# Mutating a nanobody against an ArnR1-like winged helix-turn-helix domain-containing protein

Target sequence: MVEMIMEDDEIKGKILDKMARHRYWGGKHTDTLNLAKGFPKDIRKYVLKLVDEMKNDNLIISKPTSYGEHVSLNIERKDEIQFLIDKFLVKKY

Starting nanobody, numbered sequentially along the chain: QVQLVESGGGLVQPGRSLRLSCAASGYIFSLKTMAWYRQAPGKQRELVASIDSDGSTRYADSVKGRFTISRDNGKNTVYLQMNSLKPEDTAVYYCNVLLSSYWGQGTQVTVSS

Folding the sequences together gives this model.
């Protein structure tokens, strides 16, 4: 039922925006699970699936740790990521 | 799932032109922002150009003034006109919807003497 609430590109845009606002670029990273917390509880598993898609596309870089996965934005694609955020930021909820 | 087929690549000499085409199916093409990406061997995929549903365009600095993206919504097709080609434009070129994770095969562009 996730697609009935928000489109995938909207969810991806919000994730990228959150990471950029907290400056998670390159060596500065966050627990992957924190990215889902800004969404309704019933879609958080789906949100994490979309994070995996962005990792596979190299927009988000994974760093495994002893206590869980951490992620950061790929600083080598900063201009593209900022463009994507700007493109999708105007969608209101 | 969207199906994307890129074509029009080839081997050309520096300074020449190519026109790439991207045929899309299975989606509402006219409502989405379409984009061209490229990926050279050993490098990450990079966004080259995008075109909104209203026709607004954006280009990477490395291709501004040389490349032109366009769309024909009646044919569900996106084009990339590539002029003044340089060896550093050598890559596999892909089209996609922004933030989509579904990629086609791409089309090879090689710019060499």
């Amino acid at each position: 039922m996730v697609e009935m609430i928000m489109e995938d590109d909207e969810i991806k845009g919000k994730i990228l925006d959150k990471m950029a606002r907290h400056r998670y670029w390159g060596g500065k990273h966050t627990d992957t699970l924190n990215l889902a917390k800004g969404f309704p509880k019933d879609i958080r598993k789906y949100v994490l699936k979309l994070v995996d898609e962005m990792k596979n596309d190299n927009l988000i870089i994974s760093k495994p740790t002893s206590y869980g996965e951490h992620v950061s934005l790929n600083i080598e694609r900063k201009d593209e990521i900022q463009f994507l955020i700007d493109k999708f930021l105007v969608k209101k909820y | 799932q969207v199906q994307l087929v890129e074509s029009g690549g080839g081997l050309v000499q520096p300074g020449r032109s190519l026109r790439l085409s991207c045929a899309a199916s299975g989606y509402i093409f006219s409502l989405k922002t379409m984009a061209w990406y490229r990926q050279a061997p050993g490098k990450q995929r990079e966004l080259v150009a995008s075109i909104d549903s209203d026709g607004s365009t954006r280009y990477a600095d490395s291709v501004k003034g040389r490349f032109t993206i366009s769309r024909d919504n009646g044919k569900n097709t996106v084009y990339l006109q590539m002029n003044s080609l340089k060896p550093e434009d050598t890559a596999v070129y892909y089209c996609n919807v922004l933030l989509s994770s579904y990629w086609g095969q791409g089309t090879q562009v090689t710019v060499s003497s």

All structures and binding outcomes here are a model's predictions, not measurements.

## R to L at position 58

What happens when R58, in the nanobody's CDR2, becomes leucine?

Predicted affinity falls sharply relative to the starting design, which remains the template for further mutations. R58 lies against the target's F83, whereas the leucine variant cannot be placed reliably. Arginine's flat guanidinium group can stack on an aromatic ring, which a short, branched leucine may be unable to imitate.

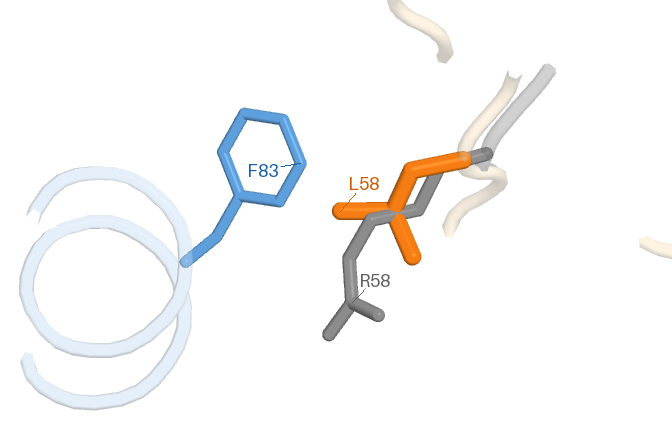
R to L at position 58 beside the target's F83, with the old side chain gray, the new one orange and target residues blue. The close-ups each come from a single predicted structure, whose polar contacts are dashed; only those that persist from model to model count as bonds in the text.

## D to Y at position 52

How does tyrosine fare in place of D52 in CDR2?

The variant is much less likely to bind, by the model. D52 forms a salt bridge with K87 on a target helix. Tyrosine removes the negative charge and adds bulk, either of which could explain why no dependable complex emerges.

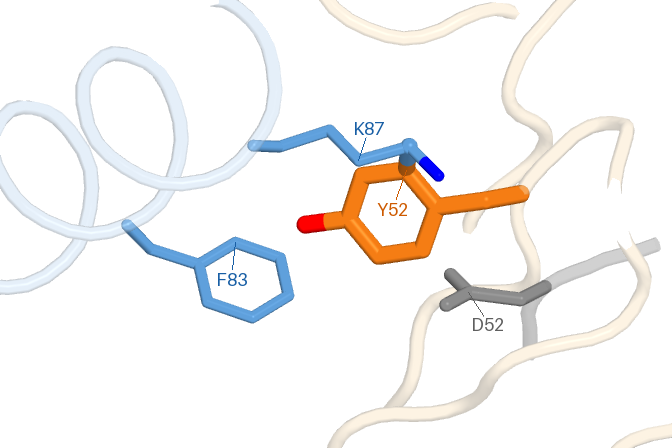
D to Y at position 52, with the target's F83 and K87.

## L to V at position 99

What does valine do at position 99 in CDR3?

It brings a steep drop in predicted affinity. L99 nestles among the target's D9, K12, L84 and F88, and its backbone hydrogen-bonds to K12. With valine, the binding mode is uncertain. Being a carbon shorter and branched next to the backbone, it probably fills this site poorly.

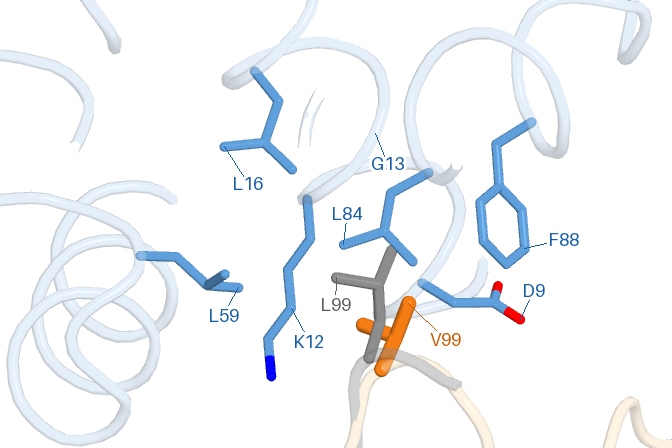
L to V at position 99, overlaid on the template's pose, with target residues including D9, K12, L84 and F88.

## S to R at position 50, L to I at position 99

What comes of pairing arginine in CDR2 with isoleucine in CDR3?

By the model, binding becomes far less likely. In the template, S50 touches the target's F83 and L99 reaches L84 and F88, but the variant has no trustworthy placement. Arginine could crowd F83, and isoleucine could fit its site badly. This pair cannot separate the two effects.

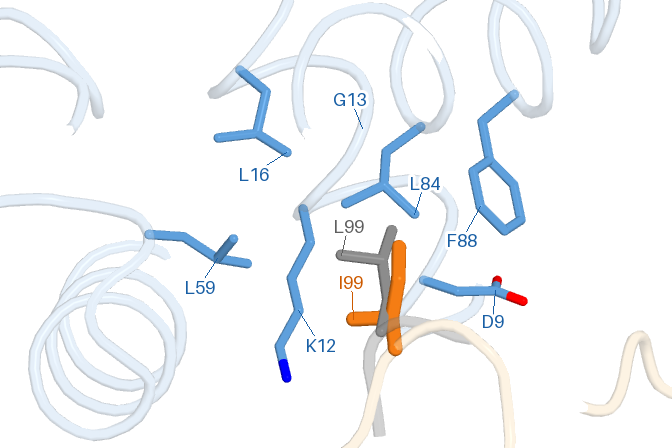
L to I at position 99, overlaid on the template's pose, with target residues including D9, K12, L84 and F88.

## S to I at position 50, S to N at position 100

How does the model rate isoleucine at 50 in CDR2 with asparagine at 100 in CDR3?

Predicted affinity falls a long way. S50 sits against the target's F83, while S100 only grazes D57. Both replacements are larger than serine, so crowding is plausible, but without a reliable structure neither can be singled out.

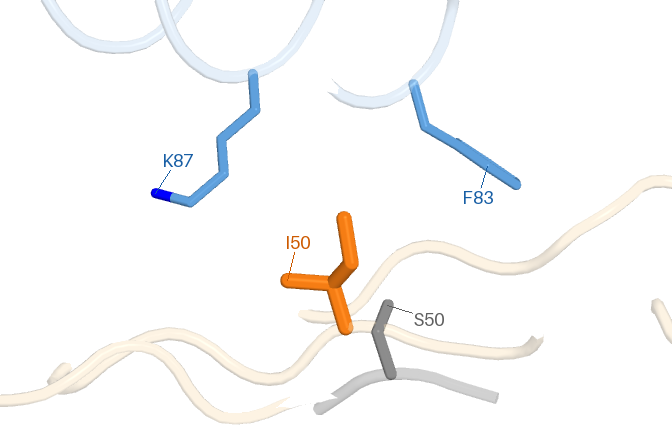
S to I at position 50, near the target's F83 and K87.

## S to T at position 50, R to F at position 58

What if CDR2 takes both threonine at 50 and phenylalanine at 58?

Predicted affinity rises, and this variant becomes the template. Both new side chains meet the target's F83, as the old ones did. Threonine adds just a methyl group, and phenylalanine offers a flat face that may suit F83 better than leucine's branches. The credit belongs to the pair.

Contacts shift elsewhere too. The nanobody's framework residue Y37 now rests against the target's E80 and hydrogen-bonds to it, and L98 in CDR3 trades contact with F83 for K87. The L99 backbone and S101 both lose their hydrogen bonds to the target's K12.

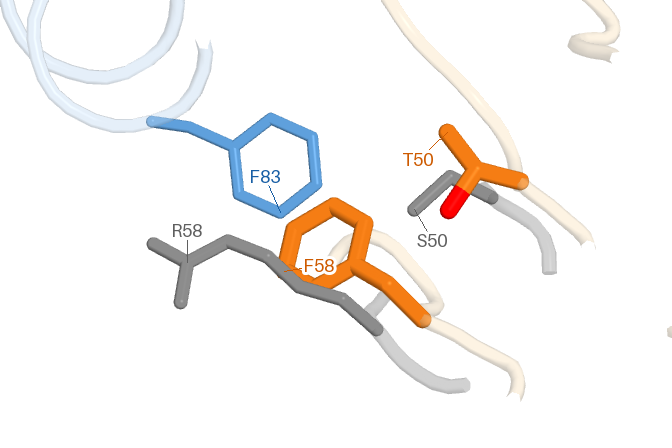
S to T at position 50 and R to F at position 58, with the target's F83.

## S to G at position 101

What follows when S101 in CDR3 is reduced to glycine?

The variant is far less likely to bind than the new template, by the model. S101 leans on the target's E53, whereas glycine merely brushes K12 and D57. The L99 backbone regains its hydrogen bond to K12, but that does not compensate. Losing the E53 contact and loosening the loop may both be costly.

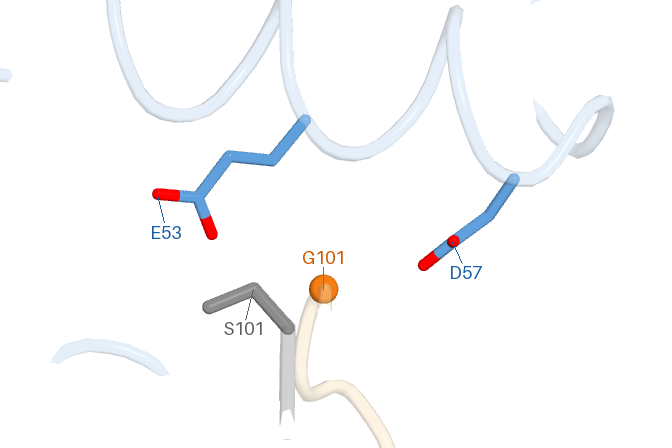
S to G at position 101, with the target's E53 and D57.

## L to Q at position 99

How does glutamine compare with leucine at 99 in CDR3?

Predicted affinity is much lower, so the template is unchanged. Leucine contacts the target's D9, K12, L84 and F88, while the glutamine variant finds no convincing fit. A polar amide is probably a poor partner for the hydrophobic L84 and F88.

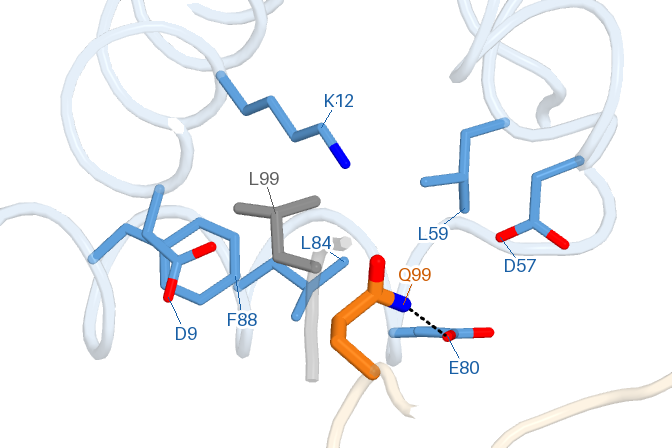
L to Q at position 99, with target residues including D9, K12, L84 and F88.

## L to I at position 99

What about isoleucine at 99 on its own?

The model again makes binding much less likely. Leucine's contacts with the target's D9, K12, L84 and F88 give way to an unresolved binding mode. Isoleucine has the same size and similar hydrophobicity but branches closer to the backbone, which suggests that this site selects for shape.

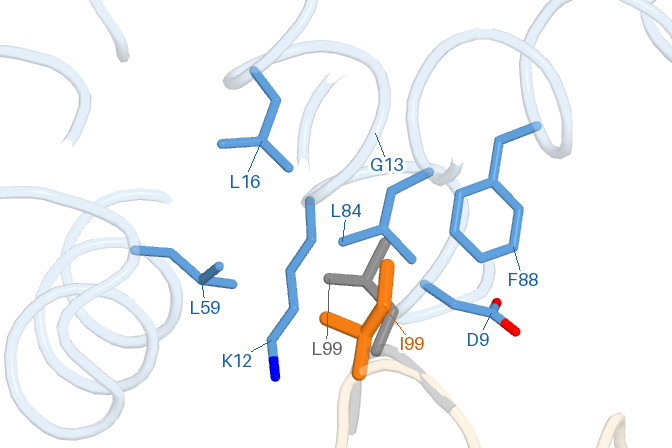
L to I at position 99, with target residues including D9, K12, L84 and F88.

## T to D at position 33

What is the effect of aspartate at 33 in CDR1?

Predicted affinity drops steeply. T33 rests against the target's K87. Aspartate keeps that contact and adds salt bridges to K87 and K91, but the nanobody's neighboring K32 loses its salt bridge to the target's D9. That loss, or the cost of stripping water from a charged group, may outweigh the new pairings.

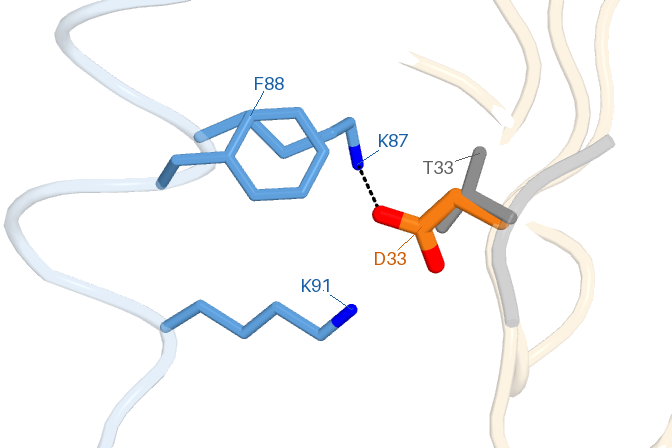
T to D at position 33, with the target's K87, F88 and K91.

## L to I at position 98

How does isoleucine do at position 98 in CDR3?

This variant is much less likely to bind, by the model. I98 touches the target's L84, K87 and F88, just as leucine does. Elsewhere, the L99 backbone gains a hydrogen bond to K12, and S101 gains them to K12 and D57. However, T33 leaves K87, and Y37 loses both its packing and its hydrogen bond with E80. The altered branching may shift the nanobody into a less favorable position.

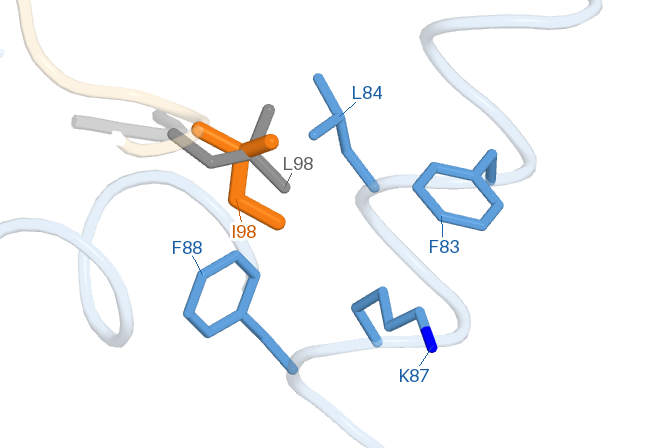
L to I at position 98, with the target's F83, L84, K87 and F88.

## S to W at position 100, S to N at position 101

What happens with tryptophan and asparagine side by side in CDR3?

There is a large fall in predicted affinity. In the template, S100 skims the target's K12 and D57, and S101 meets E53. The variant cannot be positioned with any certainty. Tryptophan may be too bulky here, though asparagine's share in the result is unknown.

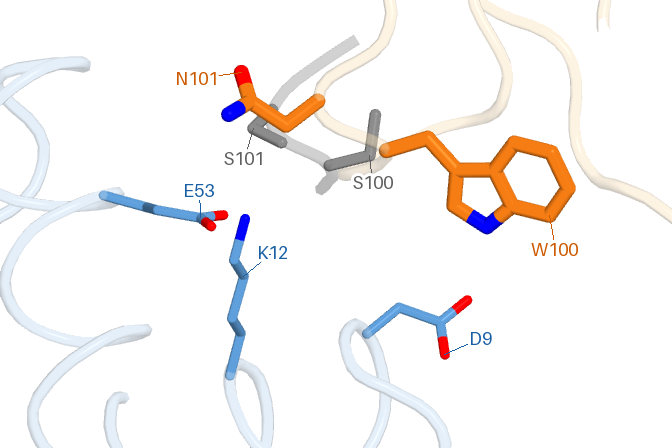
S to W at position 100 and S to N at position 101, with the target's D9, K12 and E53.

## L to E at position 98, L to I at position 99

How does the design respond when these CDR3 leucines become glutamate and isoleucine?

Binding is far less likely, by the model, and no credible complex forms. The leucines normally cover the target's L84 and F88, where a charge seems ill suited, even with K87 nearby. Isoleucine at 99 is already very costly alone, so glutamate's own effect cannot be read from this variant.

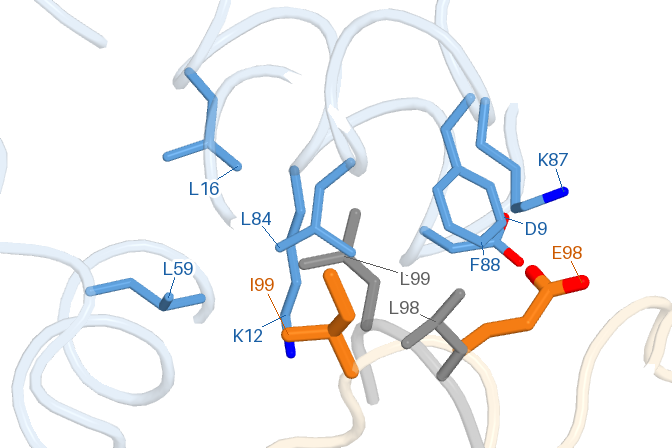
L to E at position 98 and L to I at position 99, overlaid on the template's pose, with target residues including L84, K87 and F88.

## S to L at position 100, S to L at position 101

What if both of these CDR3 serines become leucine?

Predicted affinity falls heavily. Position 100 goes from glancing contact with the target's K12 and D57 to a backbone hydrogen bond with K12, and position 101 moves from E53 to M54 and D57. Meanwhile, the nanobody's T33 parts from K87 and its Y37 from E80, as with isoleucine at 98. The extra hydrophobic bulk may displace the nanobody, though either leucine could be responsible.

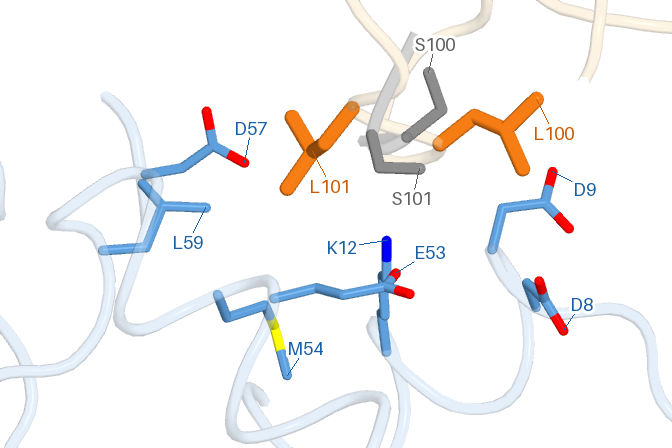
S to L at positions 100 and 101, with target residues including K12, E53, M54 and D57.

## T to W at position 33

How does tryptophan fare at 33 in CDR1?

By the model, the variant is much less likely to bind. Threonine fits against the target's K87, but with tryptophan the complex is poorly defined. The large ring probably lacks room. Together with the aspartate result, this suggests a preference for a small, uncharged side chain.

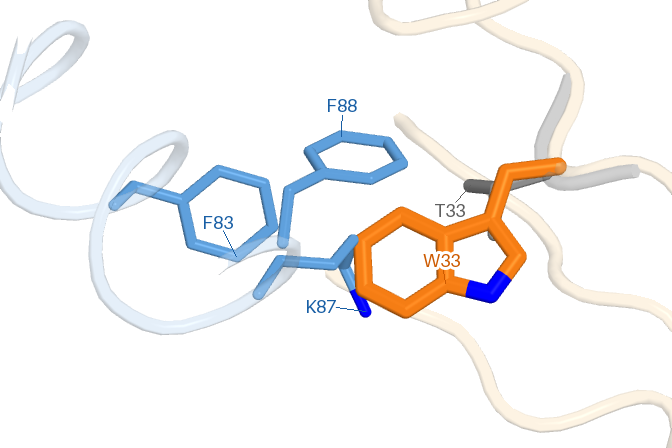
T to W at position 33, overlaid on the template's pose, with the target's F83, K87 and F88.

## S to K at position 101

What does lysine do at position 101 in CDR3?

Predicted affinity rises, and the variant is carried forward as the template. K101 lies against the target's E53, as serine did, so the contacts alone do not explain the gain. A positive charge near the acidic E53 and D57 is plausibly favorable, although no salt bridge appears.

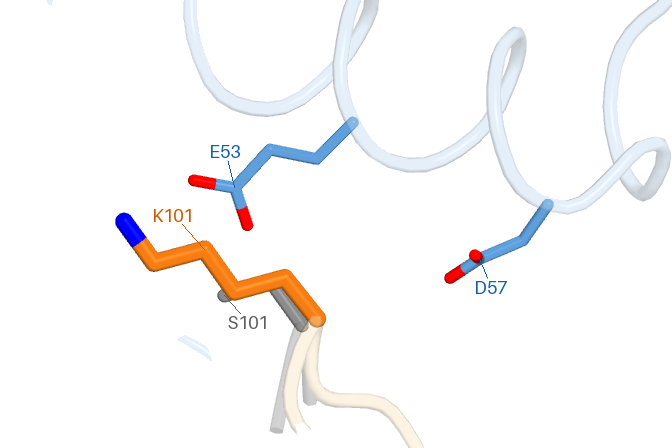
S to K at position 101, with the target's E53 and D57.

## F to W at position 58

How does tryptophan compare with phenylalanine at 58 in CDR2?

Predicted affinity holds about level, so the template keeps F58. Either ring rests against the target's F83. A flat face appears to be enough here, with no clear benefit from a larger one.

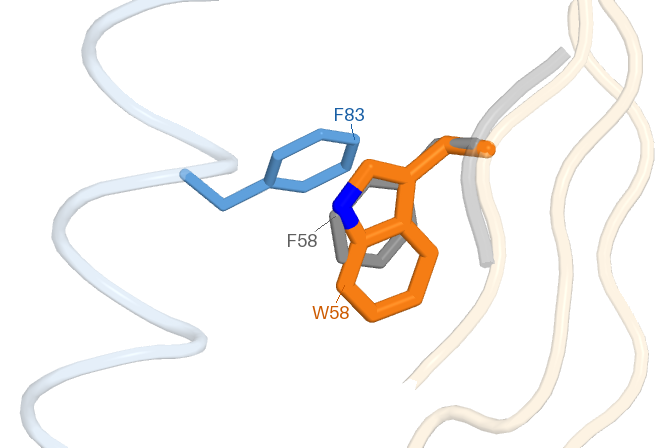
F to W at position 58, beside the target's F83.

## The resulting nanobody

The best design carries S to T at position 50, R to F at position 58 and S to K at position 101. By the model, it is far more likely to bind than the starting nanobody, and its interface is predicted with confidence.

Final sequence: QVQLVESGGGLVQPGRSLRLSCAASGYIFSLKTMAWYRQAPGKQRELVATIDSDGSTFYADSVKGRFTISRDNGKNTVYLQMNSLKPEDTAVYYCNVLLSKYWGQGTQVTVSS

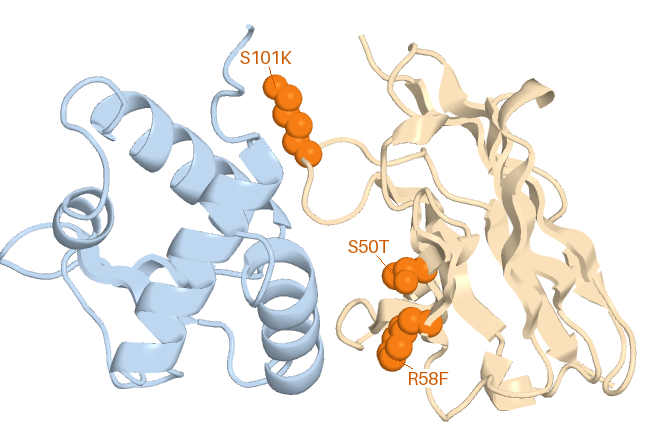
The whole final complex, with the target pale blue, the nanobody pale orange and the side chains that differ from the start as orange spheres.

## What does this target want from a binder?

The predictions favor hydrophobic cover for the target's helical patch of F83, L84 and F88. Leucine is preferred at both 98 and 99 in CDR3, where it meets L84 and F88, and even isoleucine is a costly substitute. Beside F83, the favored combination is a small threonine at 50 and an aromatic ring at 58, supported by the framework's L47.

Around that patch, the predictions favor polar partners: the nanobody's K32 with the target's D9, D52 and a small, neutral T33 with K87, and K101 beside E53. The framework adds hydrogen bonds from Y37 to E80, W103 to D57, and Q44 to the loop residues N74 and E76, though no mutation tests these directly.

The model disfavors valine, isoleucine or glutamine at 99, leucine at 58, tyrosine at 52, aspartate or tryptophan at 33, and glycine at 101. Enlarging position 100, or going beyond threonine at 50, also fares badly, but only paired mutations speak to this. New hydrogen bonds or salt bridges do not ensure higher predicted affinity, especially when they displace existing contacts.